Working notes: a nanobody against an SMP-30/gluconolactonase/LRE family protein

The site on this target poses a mixed chemical problem. Greasy and aromatic side chains lie next to acidic ones, with a few basic residues close by, so a binder has to bury nonpolar surface and also satisfy charge and hydrogen bonds. The target is an SMP-30/gluconolactonase/LRE family protein from Planctomycetota, and the sequence shown may be only one domain of it. The binder is a nanobody (VHH). All structures and binding effects below are a prediction model's expectations, not measurements, and real binding may differ.

Target sequence: MPNGLTLWPDGGTLVVADWEHPALQTFRVEADGGLKFQDRYYGPVQIPAGQDKPGSDGMTVDDIGRLFVATHAGLQMFDPTGRPCGAITKPQTKFLSNVKFGGPDFDTVYVTSSDRIYKRKLKTKGTPHFLRAAVAATK

Starting design: QVQLQESGGGLVQPGGSLRLSCAASGDISKYFTMGWYRQSPGKQRELVATINSRGSTSHVYSVKGRFTISRENAKNAWYLQMNSLKPEDTGVYYCHALYSPGNQSWGQGTQVTVSS

The two are predicted to dock like this:
Amino acid sequence: MPNGLTLWPDGGTLVVADWEHPALQTFRVEADGGLKFQDRYYGPVQIPAGQDKPGSDGMTVDDIGRLFVATHAGLQMFDPTGRPCGAITKPQTKFLSNVKFGGPDFDTVYVTSSDRIYKRKLKTKGTPHFLRAAVAATK
Amino acid sequence: QVQLQESGGGLVQPGGSLRLSCAASGDISKYFTMGWYRQSPGKQRELVATINSRGSTSHVYSVKGRFTISRENAKNAWYLQMNSLKPEDTGVYYCHALYSPGNQSWGQGTQVTVSS
Repeated sequence: MPNGLTLWPDGGTLVVADWEHPALQTFRVEADGGLKFQDRYYGPVQIPAGQDKPGSDGMTVDDIGRLFVATHAGLQMFDPTGRPCGAITKPQTKFLSNVKFGGPDFDTVYVTSSDRIYKRKLKTKGTPHFLRAAVAATK
Repeated sequence: QVQLQESGGGLVQPGGSLRLSCAASGDISKYFTMGWYRQSPGKQRELVATINSRGSTSHVYSVKGRFTISRENAKNAWYLQMNSLKPEDTGVYYCHALYSPGNQSWGQGTQVTVSS
């Protein structure tokens, strides 16, 4: 069940999430706007223990090429080469549906979770307790 | 696609420094992200640091404050200054240039060994 999608900043690569399957798919956007399946550039998202579906939904790509995917396991992140590189826990136990960067310095992440919108300044990108725990979990 | 070549690896004592260089065969000014990755024995290749087309950098937590990525577009090169080296920094270091998921290049790798 295709659900979330995002364009890479180059405008030539479309990433598609499937709510029921952990695989992410990439497509080349052709000059005429048509889509050709390219590959599975990204590793699959993780499914939390005790669940059978990843709940992959909204996605965004940051200014260095990391992909963020809203999932049942929180925001799962992939480095510019498509390898898993961490996760940020959900703001509440309900499902996570979308994610976008914003704010004056583009350092605030906004997430939608069920009936609420949460924000978090990522001034701690690369700072100890929050990012360190996520990186350690994915190694 | 450009071709990449690392240099500057070697053997160094803990607490020492090395500067890695990546030379590209062509213009890197429009590449979206340039980066350094490393592979330790028995582990998968992992991201170390990136620098984007606007000069914004990112470093993984384990190297933050010790390593610094930089670039020189005029020389088609980027660098990793590695200070306060630790034995766990031992591995093969690869440079990487990303234009898009379908257009990227890797270097051949340069060995870094941190050992007393």

Numbering runs sequentially along each chain as shown, not by an antibody scheme. On the target, W8, P9, Y41, I64 and P80 offer nonpolar or aromatic surface, D10, D62 and D63 are acidic, and R66 and R83 are basic. In the starting model, binder F32 (CDR1) lies against W8, P9 and G65, binder L98 (CDR3) against W8 and P80, and binder P101 (CDR3) against W8, T13 and Y41. Binder T33 (CDR1) and N52 (CDR2) hydrogen-bond to the target backbone at I64 and D63. Each mutant below is compared with the parent, meaning the best design so far.

1. This mutant carries Y99F+S100N, two neighboring edits in CDR3. In the parent, Y99 has no steady contact with the target, and S100 only grazes D10 and R28. Y99F+S100N is predicted to make binding stronger, and the mutant becomes the new parent. F99 still has no steady partner, while N100 hydrogen-bonds to target D10 and rests against it. The likely reason is that asparagine's polar amide suits an acidic neighbor, though the two edits are not tested apart.

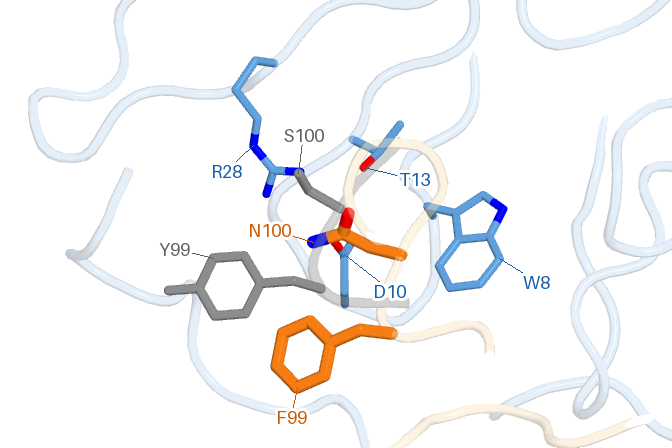
Close-up of Y99F and S100N near target W8, D10, T13 and R28, with the old side chains gray, the new ones orange and the target's residues blue. Only one of the repeated predictions is pictured each time, with dashes for its possible hydrogen bonds; only those that persist from model to model count as bonds in the text.

2. The edits are F32L in CDR1 and H96N in CDR3. F32 lies against target W8, P9, D63, I64 and G65, and H96 sits against T81. In terms of predicted binding, F32L+H96N is neither a gain nor a loss relative to the running best, so the parent is unchanged. L32 keeps W8 and P9 and adds D10, but gives up D63, I64 and G65. N96 has only a marginal contact with T81, and binder T33 shifts its packing from I64 to P80. Leucine is also nonpolar, which probably helps it stand in for phenylalanine.

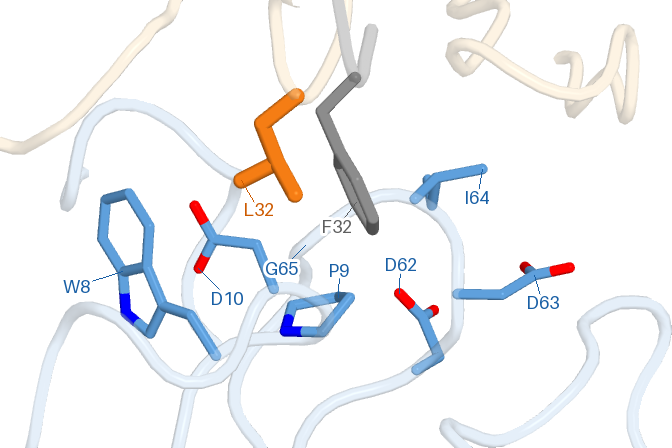
Close-up of F32L with target W8, P9, D10, D62, D63, I64 and G65.

3. Both edits fall in CDR3: N100G+N103D. N100 hydrogen-bonds to target D10 and packs against it, while N103 has no steady contact. Scoring N100G+N103D suggests much poorer predicted binding to the target, and the parent stays. The model finds no placement it can trust, so new contacts can't be read. Glycine has no side chain with which to reach D10, which may contribute, but the added negative charge at 103 can't be ruled out.

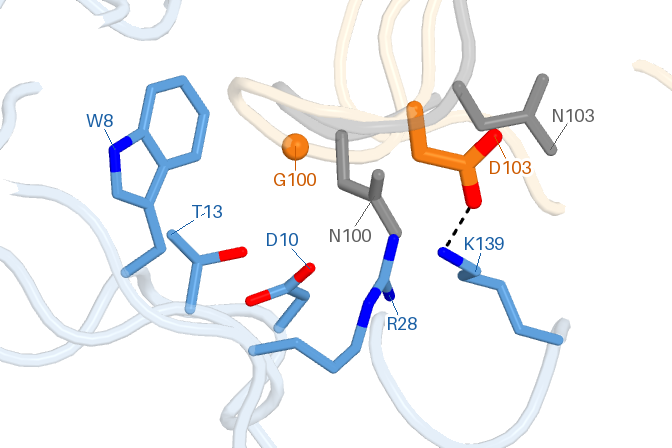
Close-up of N100G and N103D near target W8, D10, T13, R28 and K139.

4. Here CDR3 receives L98M+G102S. L98 packs against target W8 and P80, and G102 has a slight contact with Q38. If the binder is given L98M+G102S, it will likely bind the target no differently, and the parent is kept. M98 holds the same two partners, and S102 gains a hydrogen bond to Q38. Binder T33 also meets P80, and binder R45 packs against R83. Methionine is nonpolar and close to leucine in size, which plausibly explains why the W8 and P80 contacts survive.

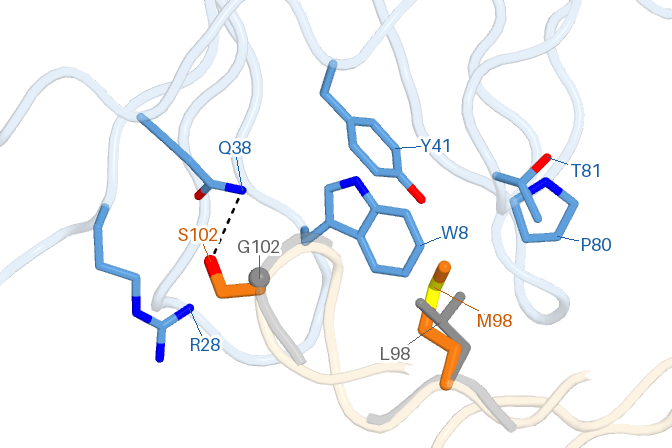
Close-up of L98M and G102S with target W8, R28, Q38, Y41, P80 and T81.

5. The same two positions change again, now as L98A+G102P. In the parent, L98 covers target W8 and P80, and G102 lightly meets Q38. L98A+G102P is predicted to make binding far weaker, so the parent remains. No dependable pose emerges, and the new contacts are unknown. Alanine is much smaller than leucine and probably covers less of W8 and P80, but proline at 102 may share the blame.

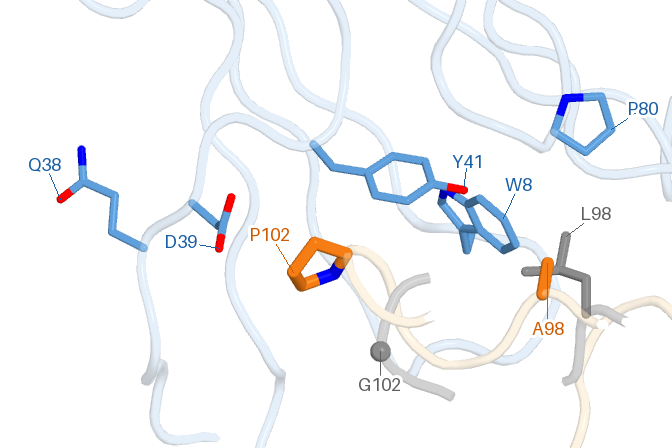
Close-up of L98A and G102P with target W8, Q38, D39, Y41 and P80.

6. This mutant pairs F32N in CDR1 with N52Y in CDR2. F32 rests on target W8, P9, D63, I64 and G65. N52 hydrogen-bonds to both the backbone and the side chain of D63, and also packs against I64. In terms of predicted binding, F32N+N52Y is a large step backward from the running best, and the parent stands. The model doesn't settle on an interface. One likely factor is that polar asparagine is a poor match for the nonpolar surface F32 covers; the share due to N52Y is unknown.

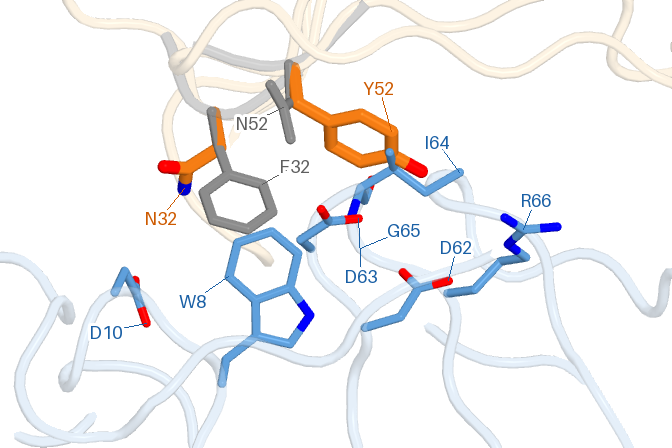
Close-up of F32N and N52Y, the variant laid onto the earlier design's pose, with target W8, D10, D62, D63, I64, G65 and R66.

7. Position 32 changes together with position 98: F32G+L98E. F32 covers target W8, P9, D63, I64 and G65, and L98 covers W8 and P80. Scoring F32G+L98E suggests far poorer predicted binding to the target, and the parent is retained. Again there is no reliable pose to inspect. The pair replaces two nonpolar side chains with a bare glycine and a charged glutamate, so lost nonpolar cover is the probable cause, without showing which edit costs more.

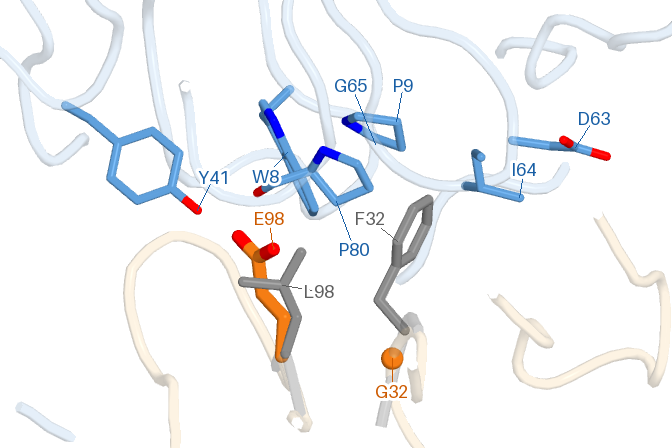
Close-up of F32G and L98E, the variant laid onto the earlier design's pose, with target W8, P9, Y41, D63, I64, G65 and P80.

8. The edits are F32T in CDR1 and T50N in CDR2. F32 has the broad contact described above, and T50 packs against target I64. If the binder is given F32T+T50N, it will likely bind the target worse, so the parent carries on. T32 keeps only a faint contact with D63. N50 touches I64 and P80, while binder T33 picks up P80 but loses both its packing on I64 and its hydrogen bond to the I64 backbone. Threonine is smaller and more polar than phenylalanine, which fits the loss of contact at W8 and P9.

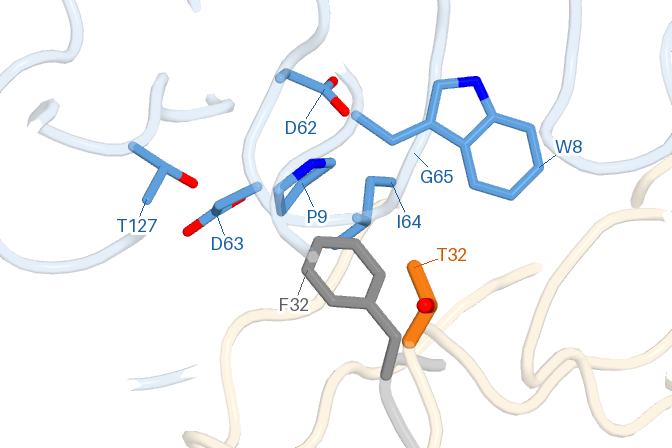
Close-up of F32T with target W8, P9, D62, D63, I64, G65 and T127.

9. Two CDR2 edits come together, T50S+S58I. T50 packs against target I64, and S58 lightly touches I64 and R66. T50S+S58I is predicted to make binding no different, and the parent is unchanged. S50 now only brushes I64, whereas I58 packs properly against I64 and R66. Binder T33 reaches P80, and binder R45 packs against R83. The nonpolar contact gained at 58 may offset what is lost at 50.

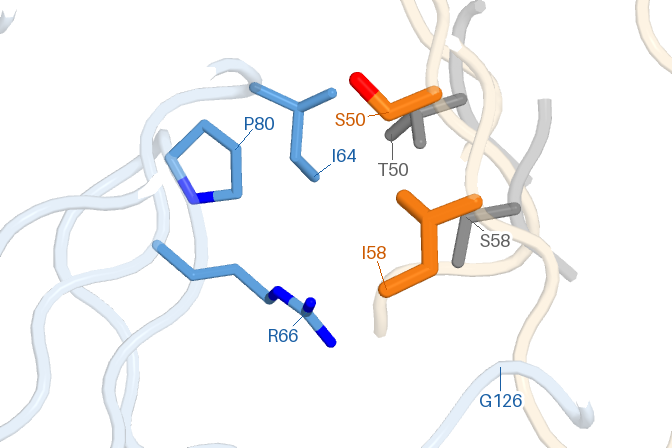
Close-up of T50S and S58I with target I64, R66, P80 and G126.

10. This mutant has K30R in CDR1 and N100G in CDR3. K30 has no steady contact, and N100 hydrogen-bonds to target D10 and packs against it. In terms of predicted binding, K30R+N100G falls far behind the running best, so the parent holds. R30 remains without a steady partner, and G100 makes only slight contact with W8 and D10. The visible change is the lost side-chain bond to D10, a likely contributor, though the contacts alone don't account for so large a drop.

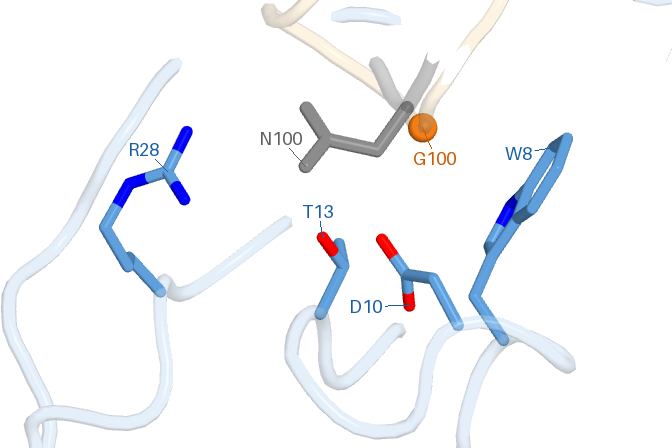
Close-up of N100G with target W8, D10, T13 and R28.

11. CDR2 receives S56R+S58T. S56 barely reaches target D63, and S58 lightly touches I64 and R66. Scoring S56R+S58T suggests better predicted binding to the target, and this mutant becomes the parent. R56 forms a salt bridge with D63 and packs against it, and T58 packs against I64. Binder R45 gains packing on R83, while binder L47 loses D79. Opposite charges at 56 and D63 are a probable source of the gain, but T58 arrives at the same time.

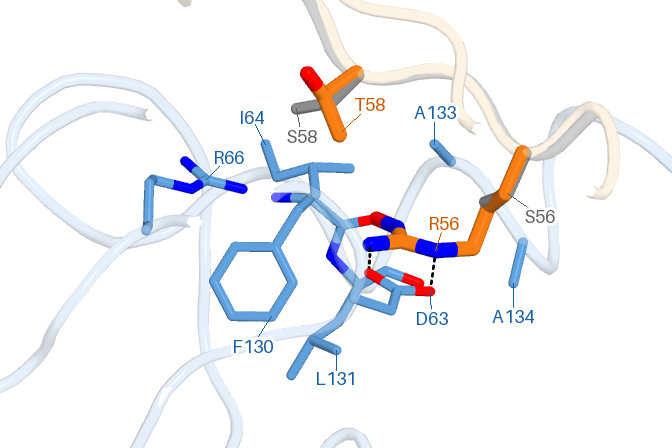
Close-up of S56R and S58T, the old binder laid onto the new pose, with target D63, I64, R66, F130, L131, A133 and A134.

12. The edits are R56T in CDR2 and Q104L in CDR3. R56 has its salt bridge to target D63, and Q104 packs against Y41. If the binder is given R56T+Q104L, it will likely bind the target far worse, and the parent stays in place. The whole pose shifts: T56 hydrogen-bonds to D63, L104 moves onto T81, and binder Y37 meets D79. Binder F32 loses D63 and I64, and binder T33 loses its bond to the I64 backbone. Threonine carries no charge to pair with D63, which may matter, but the shift blurs the role of each edit.

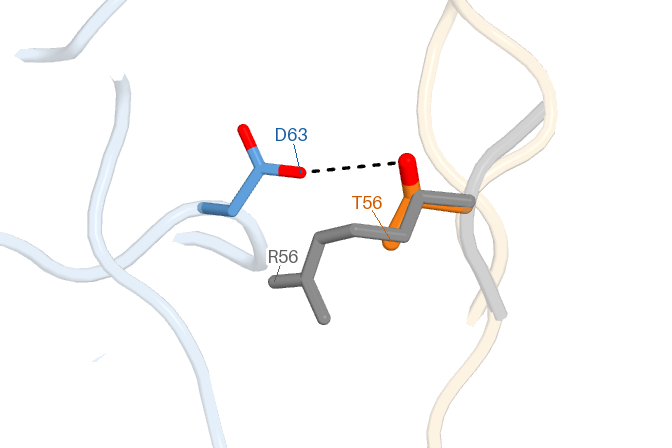
Close-up of R56T, the old binder laid onto the new pose, with target D63.

13. Here R56S in CDR2 joins N100S in CDR3. R56 pairs with target D63, and N100 packs against W8 and hydrogen-bonds to D10. R56S+N100S is predicted to make binding weaker, so the parent is kept. S56 has only a weak contact with D63, and S100 merely skims W8, D10 and T13. Both replacements are shorter, which likely leaves the two acidic residues less well engaged; the cost of each is not separated.

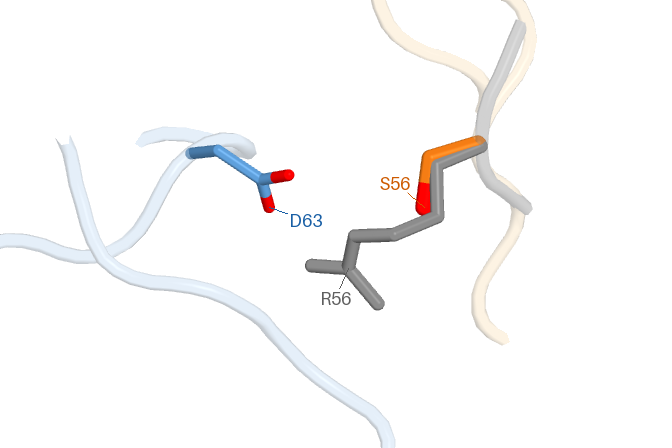
Close-up of R56S, the old binder laid onto the new pose, with target D63.

14. Neighboring CDR1 residues change as F32L+T33P. F32 covers target W8, P9, D63, I64 and G65, while T33 packs against I64 and hydrogen-bonds to its backbone. In terms of predicted binding, F32L+T33P is a large step backward from the running best, and the parent remains. The model offers no trustworthy arrangement. Proline's side chain can't make the hydrogen bond that T33 makes, a likely factor given that F32L is tolerated alongside H96N in mutant 2.

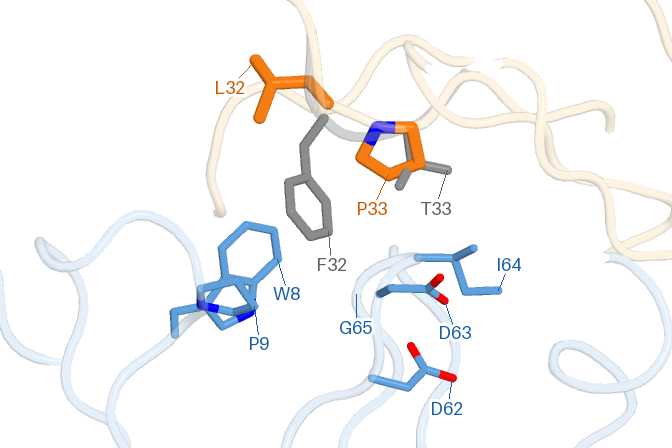
Close-up of F32L and T33P, the variant laid onto the earlier design's pose, with target W8, P9, D62, D63, I64 and G65.

15. This mutant combines T58E in CDR2 with Q104W in CDR3. T58 packs against target I64, and Q104 against Y41. Scoring T58E+Q104W suggests better predicted binding to the target, and the mutant is the new parent. E58 forms a salt bridge with R66 and a hydrogen bond to T124, although it also sits near the like charges of D62 and D63. W104 still packs against Y41, N100 packs against D10, and the backbone of G102 hydrogen-bonds to Q38. The new charge pairing with R66 probably helps, but the benefit can't be divided between the edits.

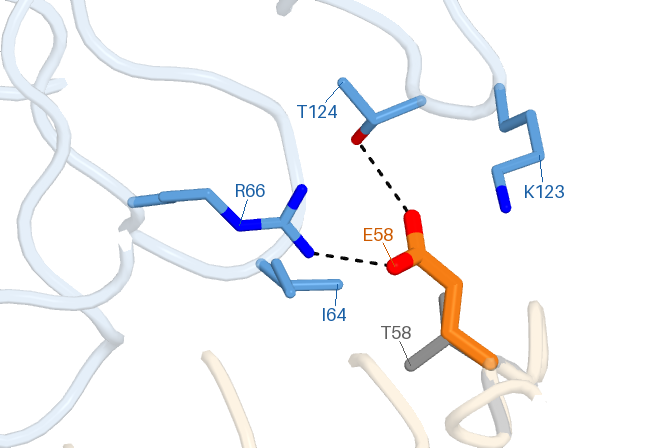
Close-up of T58E, the old binder laid onto the new pose, with target I64, R66, K123 and T124.

16. Two adjacent CDR3 residues become proline: L98P+F99P. L98 packs against target W8 and P80, and F99 just touches W8. If the binder is given L98P+F99P, it will likely bind the target far worse, and the parent is unchanged. No pose is clear enough to show new contacts. Proline is rigid and may not let the loop keep its shape, but the contacts can't confirm this.

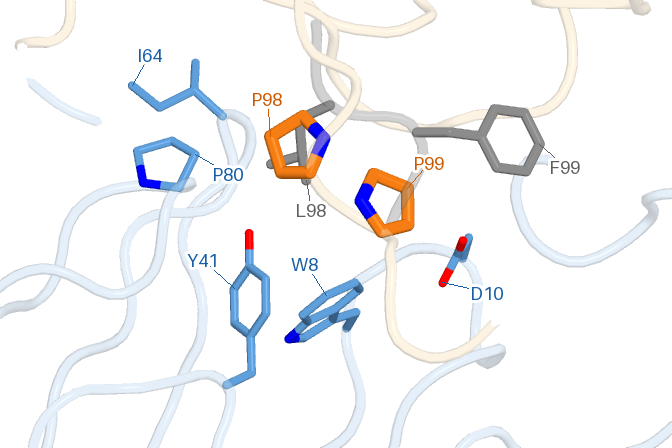
Close-up of L98P and F99P with target W8, D10, Y41, I64 and P80.

17. The edits are N52L in CDR2 and P101L in CDR3. N52 hydrogen-bonds to the backbone and side chain of target D63, and P101 packs against W8, T13 and Y41. N52L+P101L is predicted to make binding far weaker, so the parent stands. The interface isn't resolved with any certainty. Leucine's side chain can't hydrogen-bond to D63, a likely part of the loss, while the effect of P101L stays open.

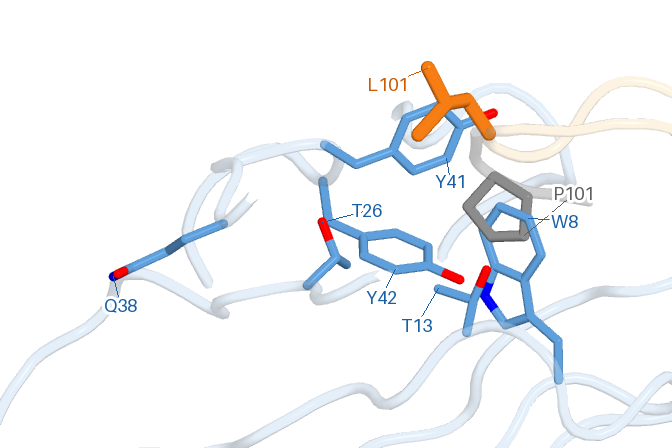
Close-up of P101L with target W8, T13, T26, Q38, Y41 and Y42.

18. This mutant carries T33K in CDR1 and R56K in CDR2. T33 packs against target I64 and hydrogen-bonds to its backbone. R56 has a salt bridge with D63, a hydrogen bond to T124 and packing on K125. In terms of predicted binding, T33K+R56K is a large step backward from the running best, and the parent is kept. The model gives no firm pose. Lysine preserves the positive charge at 56, so lost charge there is not an obvious cause; a bulky charged side chain at 33 may fit poorly beside I64.

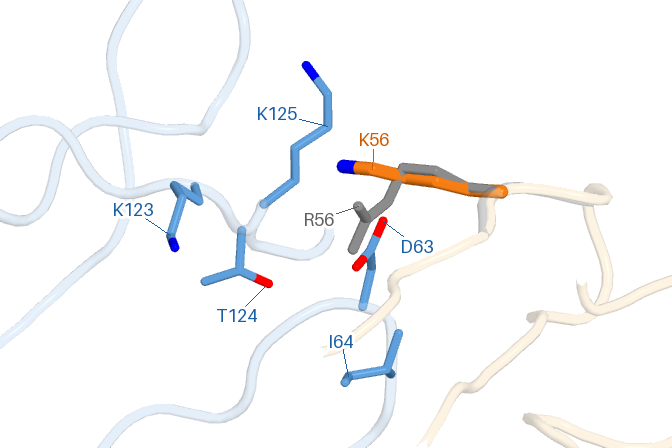
Close-up of R56K, the variant laid onto the earlier design's pose, with target D63, I64, K123, T124 and K125.

The best design overall is therefore mutant 15, which differs from the start by S56R+S58E+Y99F+S100N+Q104W. It is predicted to bind far better than the starting design, with moderate confidence in the modelled interface.

Final design: QVQLQESGGGLVQPGGSLRLSCAASGDISKYFTMGWYRQSPGKQRELVATINSRGRTEHVYSVKGRFTISRENAKNAWYLQMNSLKPEDTGVYYCHALFNPGNWSWGQGTQVTVSS

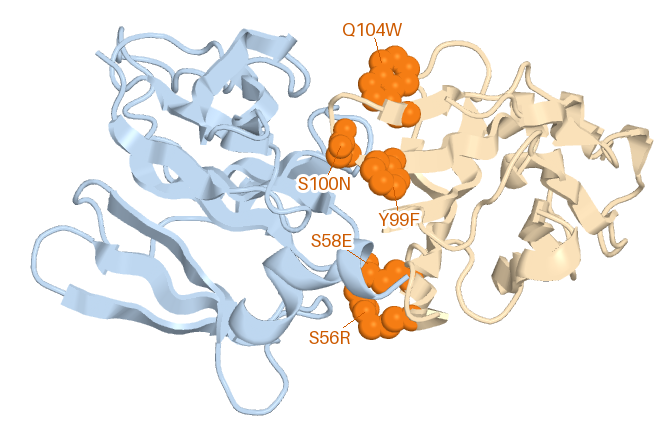
The whole final complex, with the target pale blue, the binder pale orange and the side chains that differ from the start shown as orange spheres.

What this target wants from a binder

The predictions favor a nonpolar core flanked by well-placed polar and charged groups. Nearly every edit is tested in a pair, so these lessons are tendencies, not isolated effects.

At the core, position 32 favors a large nonpolar side chain against target W8 and P9. Phenylalanine serves well and leucine is tolerated once, while every pair bringing asparagine, glycine or threonine there loses. Position 98 favors leucine or methionine over W8 and P80; pairs with alanine, glutamate or proline all fare far worse. P101 also lies against W8, T13 and Y41, and its only tested replacement, leucine, comes in a losing pair.

Around the core, keep T33 and N52 for their hydrogen bonds at I64 and D63, since no pair that replaces either one holds up. Position 56 favors arginine facing D63: serine, threonine and lysine each appear in losing pairs, so positive charge alone may not be enough. Position 100 favors asparagine beside D10 over glycine or serine. Position 58 is more forgiving, and glutamate there can pair with R66 despite the acidic residues nearby. At 104, tryptophan against Y41 belongs to a winning pair and leucine to a losing one.

What to avoid, on these predictions, is shrinking or charging the nonpolar contacts, placing proline at 33, 98 or 102, and giving up the side chains that meet D10 and D63.